How does an antibody grip a surface built largely of strands and loops, where exposed backbone, charged side chains and greasy patches lie side by side? Every polar group it buries gives up water and needs a new partner, and every nonpolar group has to fit the space available. Our target, an archaeal DUF7352 domain-containing protein, poses this problem to an antibody Fv.

The target sequence is: MKIFKYELKITDYQSLYLFEGAKILHIAEQDGKLFLWALVNPVAKHSWTVKIRIVGKGDSFNDIEEFPDFLGTAIMRSGSLVFHVFANLETKKQ

The starting Fv is: VH: QVQLQESGPGLVKPSQTLSLTCTVSAYSITSGSAWNWIRQHPGKGLEWIGYIDLLGSTYYNPSLKSRVTISRDTSKNQFSLKLSSVTAADTAVYYCARGGGRYGLASWGQGTTLTVSS VL: DIQMTQSPSSLSASVGDRVTITCRASQNLFDELAWYQQKPGKVPKPLIYSASKLASGVPSRFSGSGSGTDFTLTISSLQPEDVATYFCHQDLGNTATFGAGTKLELK

This is the structural model for those sequences.
């Protein structure tokens, strides 16, 4: 198992493509960009699609049922920008 | 409903810098979206130029990167395109578009024609 | 740079025909492929996202399939209003690419 770092787009919606069996560890700013760290098995299938929803401070989040899994909060620009990152980790349920 | 409107000079001489502005209404460009420029040459397909995100980070088509600057003016809710050293090959309809939503590039401006002619 | 090869470049078909348009990527896109429709004189509109999901308001005769490098847009029964140019589009990383387009005309 290795820890990989994935840059996230600063957008409302995106997909992240992880290795099967990966474990999401942390969300944070690094060098002015938003990253996600995951513990991965790099010989597993690279086929787990994770739907990600990013919500800014004070923004409406009316689709929370679609993105039930909170991944973390990134505090950027010395506190002036705050992003809450949500996902759906149970996509197989449907 | 978000609306985008391109504005610019319509005609530019070779070797000059093309400058276009997109005015966004009913949505803040500092919200979680990607603000794109796309062009379409006469009778041809779409070419993605680049985008600017809500942090002000820019990402460009590698084939145009050396000549392209995308910027924003958050106080006017606008983002802009500059393309330097233009030639006749840069004649196209230029679109601004909002990306990063559920359906990708769902909101487009009407486009503005830019002609490069002596 | 991810290249997108779209085929055919143009086609003619009759009302009621099944139409198939393909898009091939130079790299694995997973399901990060979209289809756009541009009717004559109009701006492009989203048609399919995530390879196979219909955008809002898109008729059910449109469908998308594929993953990885090979993708297909299908119109099950062509209608006159489907005359348009169709583009595939990828934005997997921080840059994006359109296919060259497929111009669809009525016979």
């Amino acid at each position: 198992m290795k820890i990989f770092k994935y840059e996230l787009k600063i957008t409302d919606y995106q997909s992240l493509y992880l290795f099967e069996g990966a474990k999401i560890l942390h969300i944070a700013e690094q060098d002015g960009k938003l990253f996600l760290w995951a513990l991965v098995n790099p010989v597993a299938k690279h086929s787990w699609t994770v739907k990600i929803r990013i919500v800014g401070k004070g923004d409406s989040f009316n689709d929370i049922e679609e993105f039930p899994d909170f991944l973390g909060t990134a505090i950027m620009r010395s506190g002036s920008l705050v992003f809450h990152v949500f996902a759906n980790l149970e996509t197989k349920k449907q | 409903q978000v609306q985008l409107q391109e504005s610019g000079p319509g005609l530019v001489k070779p070797s000059q810098t093309l400058s276009l502005t997109c005015t966004v209404s009913a949505y803040s460009i500092t919200s979680g979206s990607a603000w794109n420029w796309i062009r379409q040459h006469p009778g041809k397909g779409l070419e993605w130029i680049g985008y600017i995100d809500l942090l002000g980070s820019t990402y460009y088509n590698p084939s145009l990167k050396s000549r392209v600057t995308i910027s924003r003016d958050t106080s006017k809710n606008q983002f802009s395109l500059k393309l330097s050293s233009v030639t006749a090959a840069d004649t196209a309809v230029y679109y601004c578009a909002r990306g990063g939503g559920r359906y990708g590039l769902a909101s487009w401006g009407q486009g503005t024609t830019l002609t490069v002619s002596s | 740079d991810i290249q997108m090869t779209q085929s055919p470049s143009s086609l003619s078909a009759s009302v009621g025909d099944r139409v198939t348009i393909t898009c091939r990527a130079s790299q694995n896109l997973f399901d990060e492929l979209a289809w756009y429709q541009q009717k004559p004189g109009k701006v492009p509109k989203p048609l399919i996202y995530s390879a196979s999901k219909l955008a809002s308001g898109v008729p059910s005769r449109f469908s998308g399939s594929g993953s990885g490098t090979d993708f297909t847009l299908t119109i099950s029964s062509l209608q006159p209003e489907d005359v348009a140019t169709y583009f595939c589009h990828q934005d997997l990383g921080n840059t994006a690419t359109f296919g060259a387009g497929t111009k669809l005309e009525l016979k």

Residues are numbered sequentially along each chain, not by an antibody convention. Nothing here is measured at the bench: the structures are computed, and so is the verdict on each mutant. We compare each with the baseline, the best design so far, beginning with the starting Fv.

What does light-chain D91N+G93E do in CDR-L3? The predicted effect is negative. Both positions hydrogen-bond to the target's Lys9 through their backbones, before and after. The new glutamate forms no salt bridge with that lysine, and the contacts leave the decline unexplained.

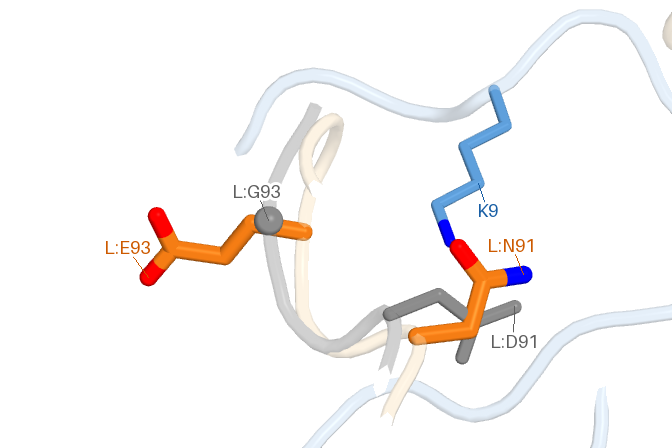
Light-chain D91N+G93E beside target Lys9, with old side chains gray, new ones orange and target residues blue, as in all the close-ups. Each close-up shows one of several predicted models, with close polar atoms joined by dashes; the text counts only contacts that most of the models share.

How does CDR-H3 respond to heavy-chain G101P? The predicted effect is strongly negative. Gly101 only grazes the target's Tyr13, yet the proline mutant has no reliable docked position. Its neighbor, heavy-chain Gly100, makes a backbone-to-backbone hydrogen bond with Tyr13, and proline's ring may forbid the loop shape that this requires.

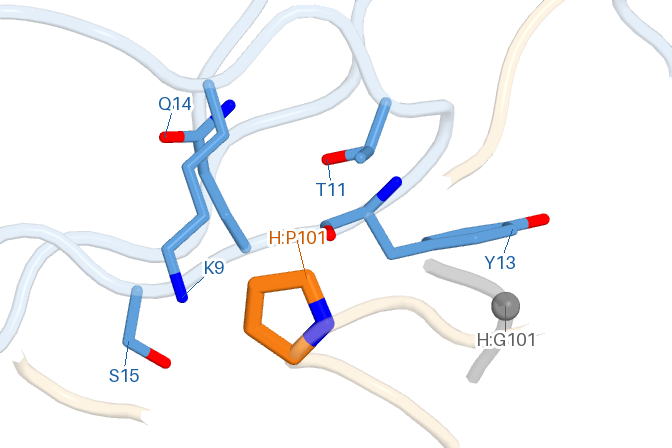
Heavy-chain G101P laid onto the baseline pose, near target Thr11, Tyr13 and Ser15.

What if heavy-chain G101P is paired with light-chain L92F in CDR-L3? Again the predicted effect is strongly negative. Leu92 rests against the target's Tyr17 in the baseline, but this mutant cannot be placed with confidence. Since proline alone does as much, we learn little about the phenylalanine.

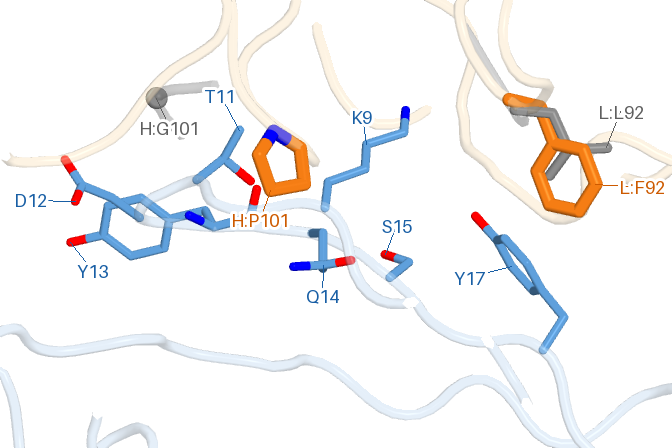
Heavy-chain G101P with light-chain L92F, laid onto the baseline pose, near target Tyr13 and Tyr17.

What about light-chain F30Y+S50T, in CDR-L1 and CDR-L2? The pair has a large negative predicted effect. In the baseline, Phe30 lies against the target's Tyr17 and His46, while Ser50 hydrogen-bonds to its Lys51. Adding just a hydroxyl and a methyl leaves the binding mode uncertain, and we cannot yet divide the blame.

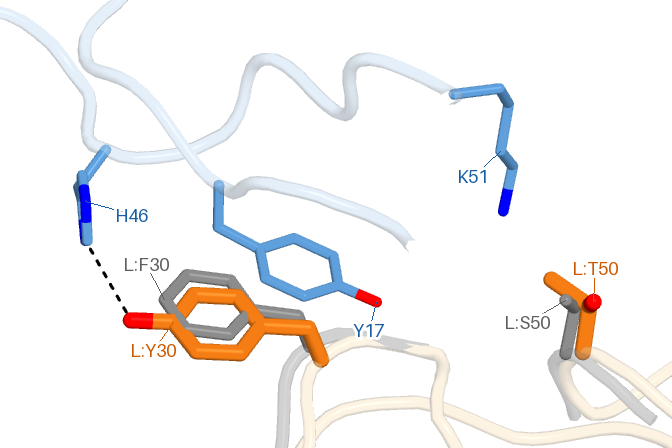
Light-chain F30Y+S50T with target Tyr17, His46 and Lys51.

And light-chain L92F by itself? Its predicted effect is strongly negative. Phenylalanine touches the target's Tyr17 as leucine does, but light-chain Glu32 loses its own packing against that ring. Several light-chain residues share this tyrosine, so a larger side chain probably crowds its neighbors.

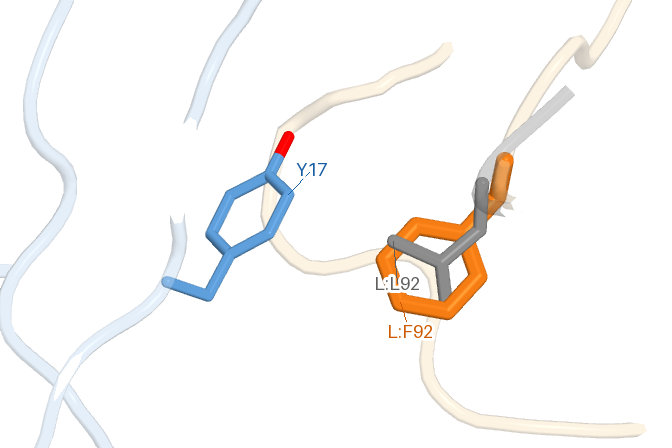
Light-chain L92F beside target Tyr17.

What follows from heavy-chain R102V in CDR-H3? The predicted effect is negative, and large. Arg102 lies along the target's Tyr13 and forms salt bridges with its Asp63 and Glu66. Valine has neither the reach nor the charge for that job, which plausibly explains why no dependable complex emerges.

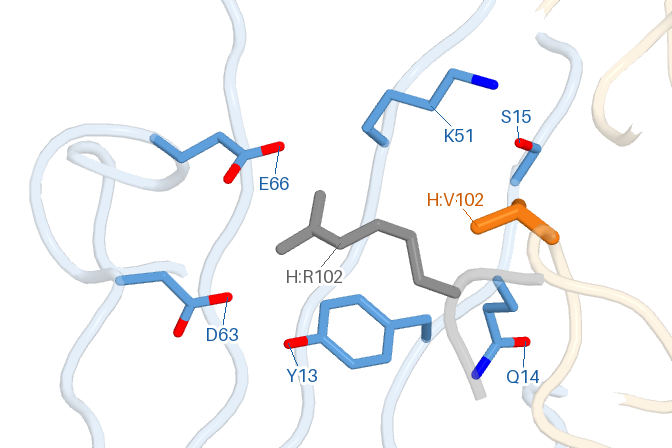
Heavy-chain R102V laid onto the baseline pose, near target Tyr13, Asp63 and Glu66.

How does heavy-chain A34L fare in CDR-H1? Here the predicted effect is positive. Alanine scarcely reaches the target's Thr11, whereas leucine packs against it. Hydrogen bonds also appear elsewhere: heavy-chain Tyr59 and light-chain Asn94 engage the target's Glu7, and the backbone of heavy-chain Gly100 engages Thr11. Filling a gap seems to settle the wider interface. This mutant becomes the baseline.

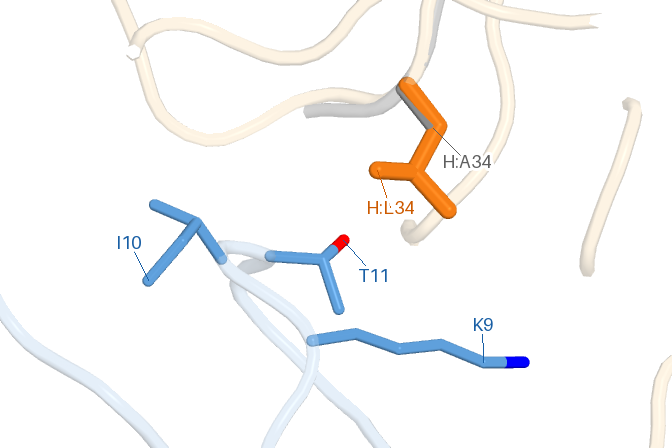
Heavy-chain A34L with target Lys9, Ile10 and Thr11.

What do we get from heavy-chain G101S with light-chain A96G, one in each CDR3? A negative predicted effect. Gly101 brushes the target's Thr11 and Tyr13, and serine brushes only Tyr13; light-chain position 96 has no consistent contact either way. Heavy-chain Tyr27 and Gly32 even gain hydrogen bonds to the target's Asp12 and Thr11, respectively. The cost may lie in loop conformation, but neither substitution can be singled out.

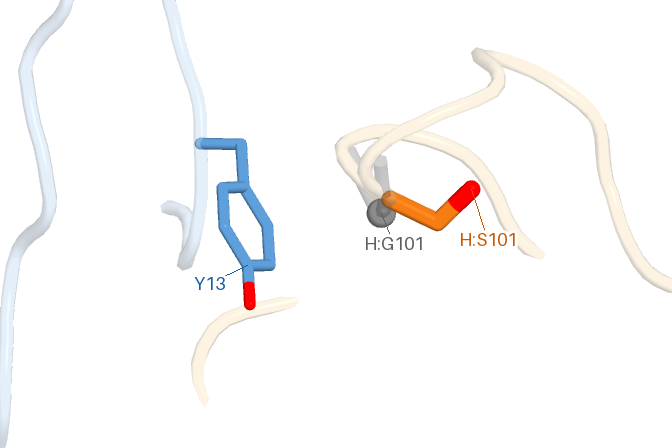
Heavy-chain G101S beside target Tyr13.

What happens with light-chain F30Y alone, on this baseline? The predicted effect is negative. Tyrosine preserves phenylalanine's contacts with the target's Tyr17 and His46 and adds a hydrogen bond to His46. Perhaps that bond does not repay the cost of stripping water from the hydroxyl; the contacts themselves show no loss.

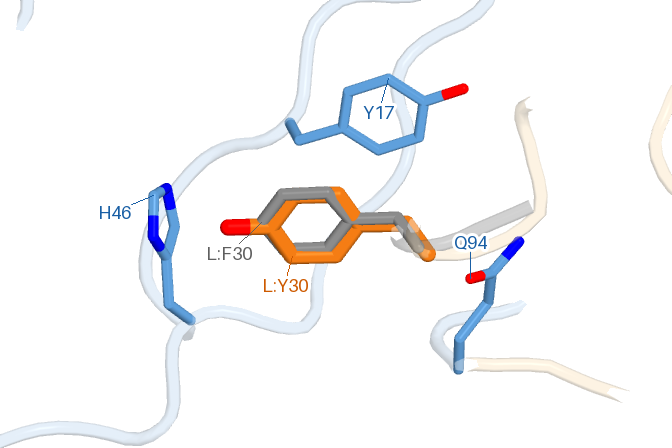
Light-chain F30Y with target Tyr17, His46 and Gln94.

Now, what does heavy-chain L55F+G100K do, across CDR-H2 and CDR-H3? Its predicted effect is strongly negative. Leu55 nestles against the target's Ile10 and Met76, with its backbone bonded to Arg77, while Gly100 uses its backbone to bond with Thr11 and Tyr13. The mutant has no trustworthy placement. Extra bulk at either close-fitting spot could be responsible.

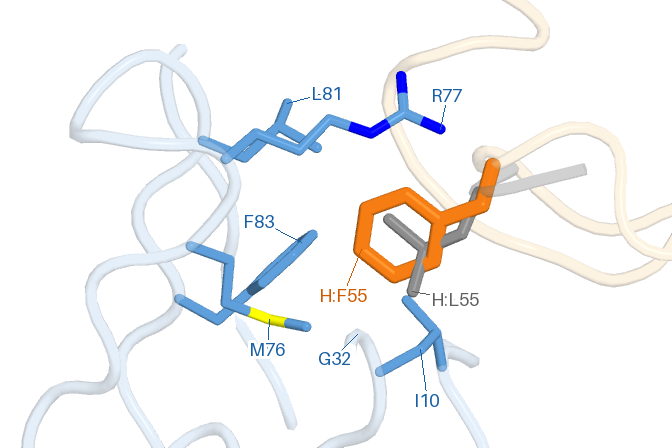
Heavy-chain L55F with target Ile10, Met76, Arg77 and Phe83.

What about heavy-chain G32N in CDR-H1, together with light-chain D91N? The predicted effect comes out positive. Asn32 keeps glycine's backbone-to-backbone bond with the target's Asp12, packs against Thr11 and Asp12, and adds hydrogen bonds to Asp12 and the backbone of Ile54. Heavy-chain Ser33 gains a backbone pairing with Ile10, though heavy-chain Gly100 loses its bond to Thr11. Light-chain Asn91 simply retains the backbone bond to Lys9.

A small amide that both donates and accepts hydrogen bonds suits this polar spot, so the contacts point toward Asn32, but neither substitution is tested alone. Both pass into the new baseline.

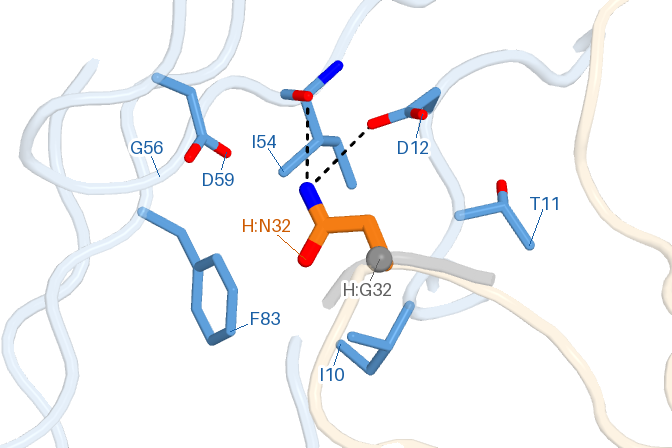
Heavy-chain G32N with target Thr11, Asp12 and Ile54.

What does reversing a charge in CDR-H2, with heavy-chain D53K, bring? A strongly negative predicted effect. Asp53 sits against the target's Ile10, and with lysine the docking becomes unreliable. The longer side chain may not fit, or its positive charge may be unwelcome near the target's Lys9.

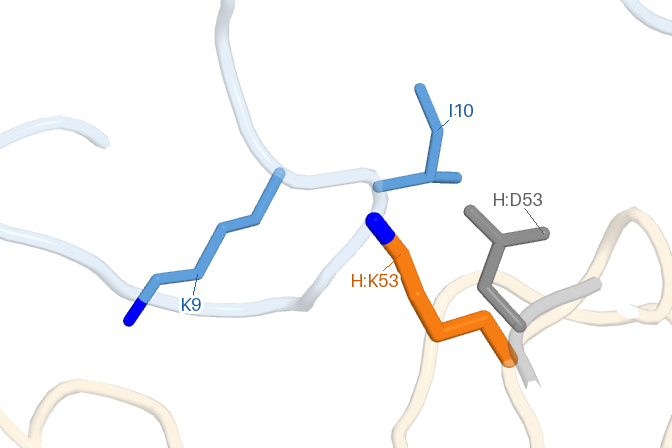
Heavy-chain D53K with target Lys9 and Ile10.

How does the same loop take heavy-chain S57L? The predicted effect is essentially neutral. Serine hardly meets the target's Lys33, and leucine packs against it, but heavy-chain Asp53 loses its contact with Ile10. The gain and loss may cancel, and the baseline keeps serine.

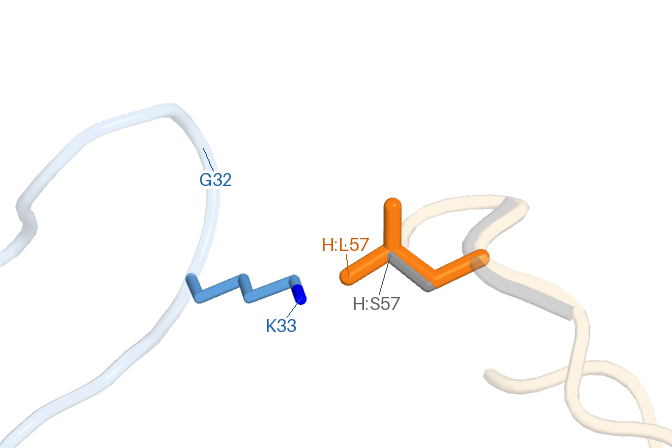
Heavy-chain S57L with target Gly32 and Lys33.

What does heavy-chain L55F+G100K do now that heavy-chain Asn32 and light-chain Asn91 are present? The predicted effect remains strongly negative. In this baseline, Leu55 has the same partners as before, and Gly100 pairs backbone to backbone with the target's Asp12 and Tyr13. The mutant once more lacks a credible pose, and the two substitutions remain inseparable.

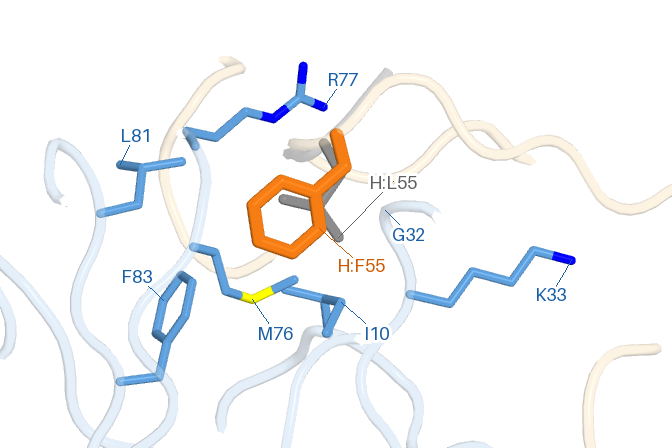
Heavy-chain L55F with target Ile10, Met76, Leu81 and Phe83.

And a lysine one position along, heavy-chain G101K? The predicted effect is negative. Where glycine only skims the target's Tyr13, lysine forms a salt bridge with Asp12, and heavy-chain Gly100 regains its bond to Thr11. However, heavy-chain Asn32 and Gly100 each lose a hydrogen bond to Asp12, and heavy-chain Ser33 loses its pairing with Ile10. The salt bridge appears to disturb a network worth more than it adds.

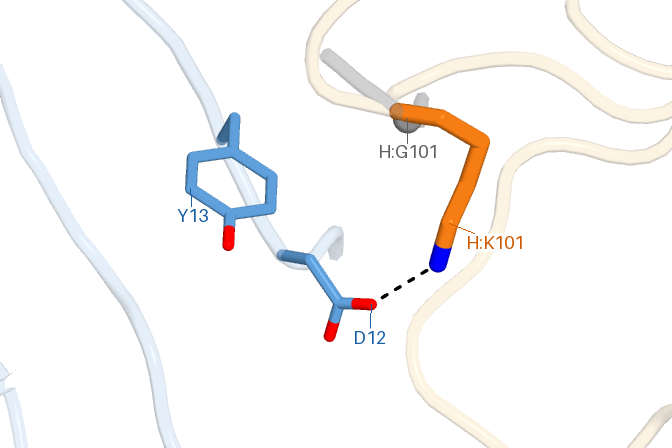
Heavy-chain G101K with target Asp12 and Tyr13.

What if both of these glycines change, as in heavy-chain G100I+G101S? The predicted effect is large and negative. The baseline has Gly100 paired with the backbone of the target's Asp12 and Tyr13, and Gly101 just touching Tyr13; the mutant yields no convincing arrangement. Branched isoleucine may obstruct that close approach, although serine could contribute too.

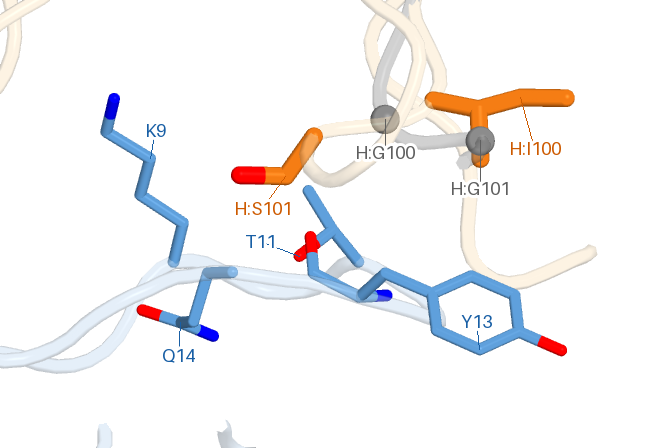
Heavy-chain G100I+G101S laid onto the baseline pose, near target Thr11, Tyr13 and Gln14.

The best design overall carries heavy-chain G32N+A34L and light-chain D91N. Its interface is confidently modelled, and its predicted improvement over the start is large.

Its sequence is: VH: QVQLQESGPGLVKPSQTLSLTCTVSAYSITSNSLWNWIRQHPGKGLEWIGYIDLLGSTYYNPSLKSRVTISRDTSKNQFSLKLSSVTAADTAVYYCARGGGRYGLASWGQGTTLTVSS VL: DIQMTQSPSSLSASVGDRVTITCRASQNLFDELAWYQQKPGKVPKPLIYSASKLASGVPSRFSGSGSGTDFTLTISSLQPEDVATYFCHQNLGNTATFGAGTKLELK

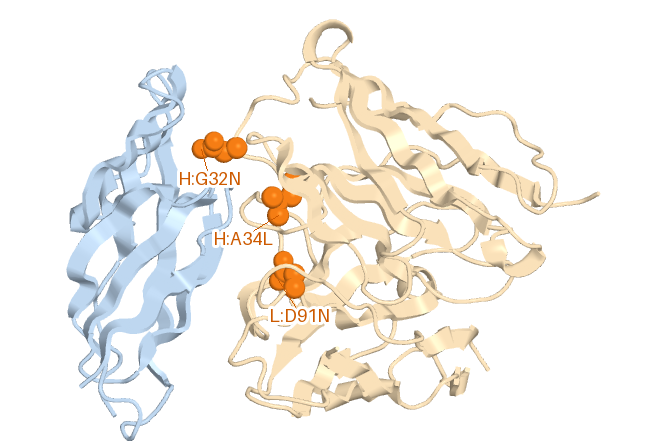
The whole final complex, with the target pale blue, the binder pale orange and side chains that differ from the start as orange spheres.

So what does this target want? The predictions favor close backbone contact along its stretch from Lys9 to Tyr13, supplied by heavy-chain Asn32, Ser33 and Gly100 and light-chain Asn91 and Gly93. Beside it, they favor leucine at heavy-chain 34 to meet Thr11 and, with less certainty about the credit, a small amide at heavy-chain 32 to engage Asp12. Heavy-chain 102 calls for a long, positive side chain that spans Tyr13, Asp63 and Glu66. The best design also keeps heavy-chain Asp53 and Leu55 against Ile10, with heavy-chain Tyr59 and light-chain Asn94 bonded to Glu7.

Around the target's Tyr17, the predictions favor light-chain Phe30 over tyrosine and Leu92 over phenylalanine, alongside the hydrogen-bonding Asp31 and Glu32. They argue against lysine at heavy-chain 53 and against replacing heavy-chain Gly100 or Gly101: every mutant that does so fares worse, though Gly100 is never changed alone. Above all, they favor additions that leave neighboring contacts largely intact, because a new hydrogen bond or salt bridge does not by itself ensure tighter predicted binding.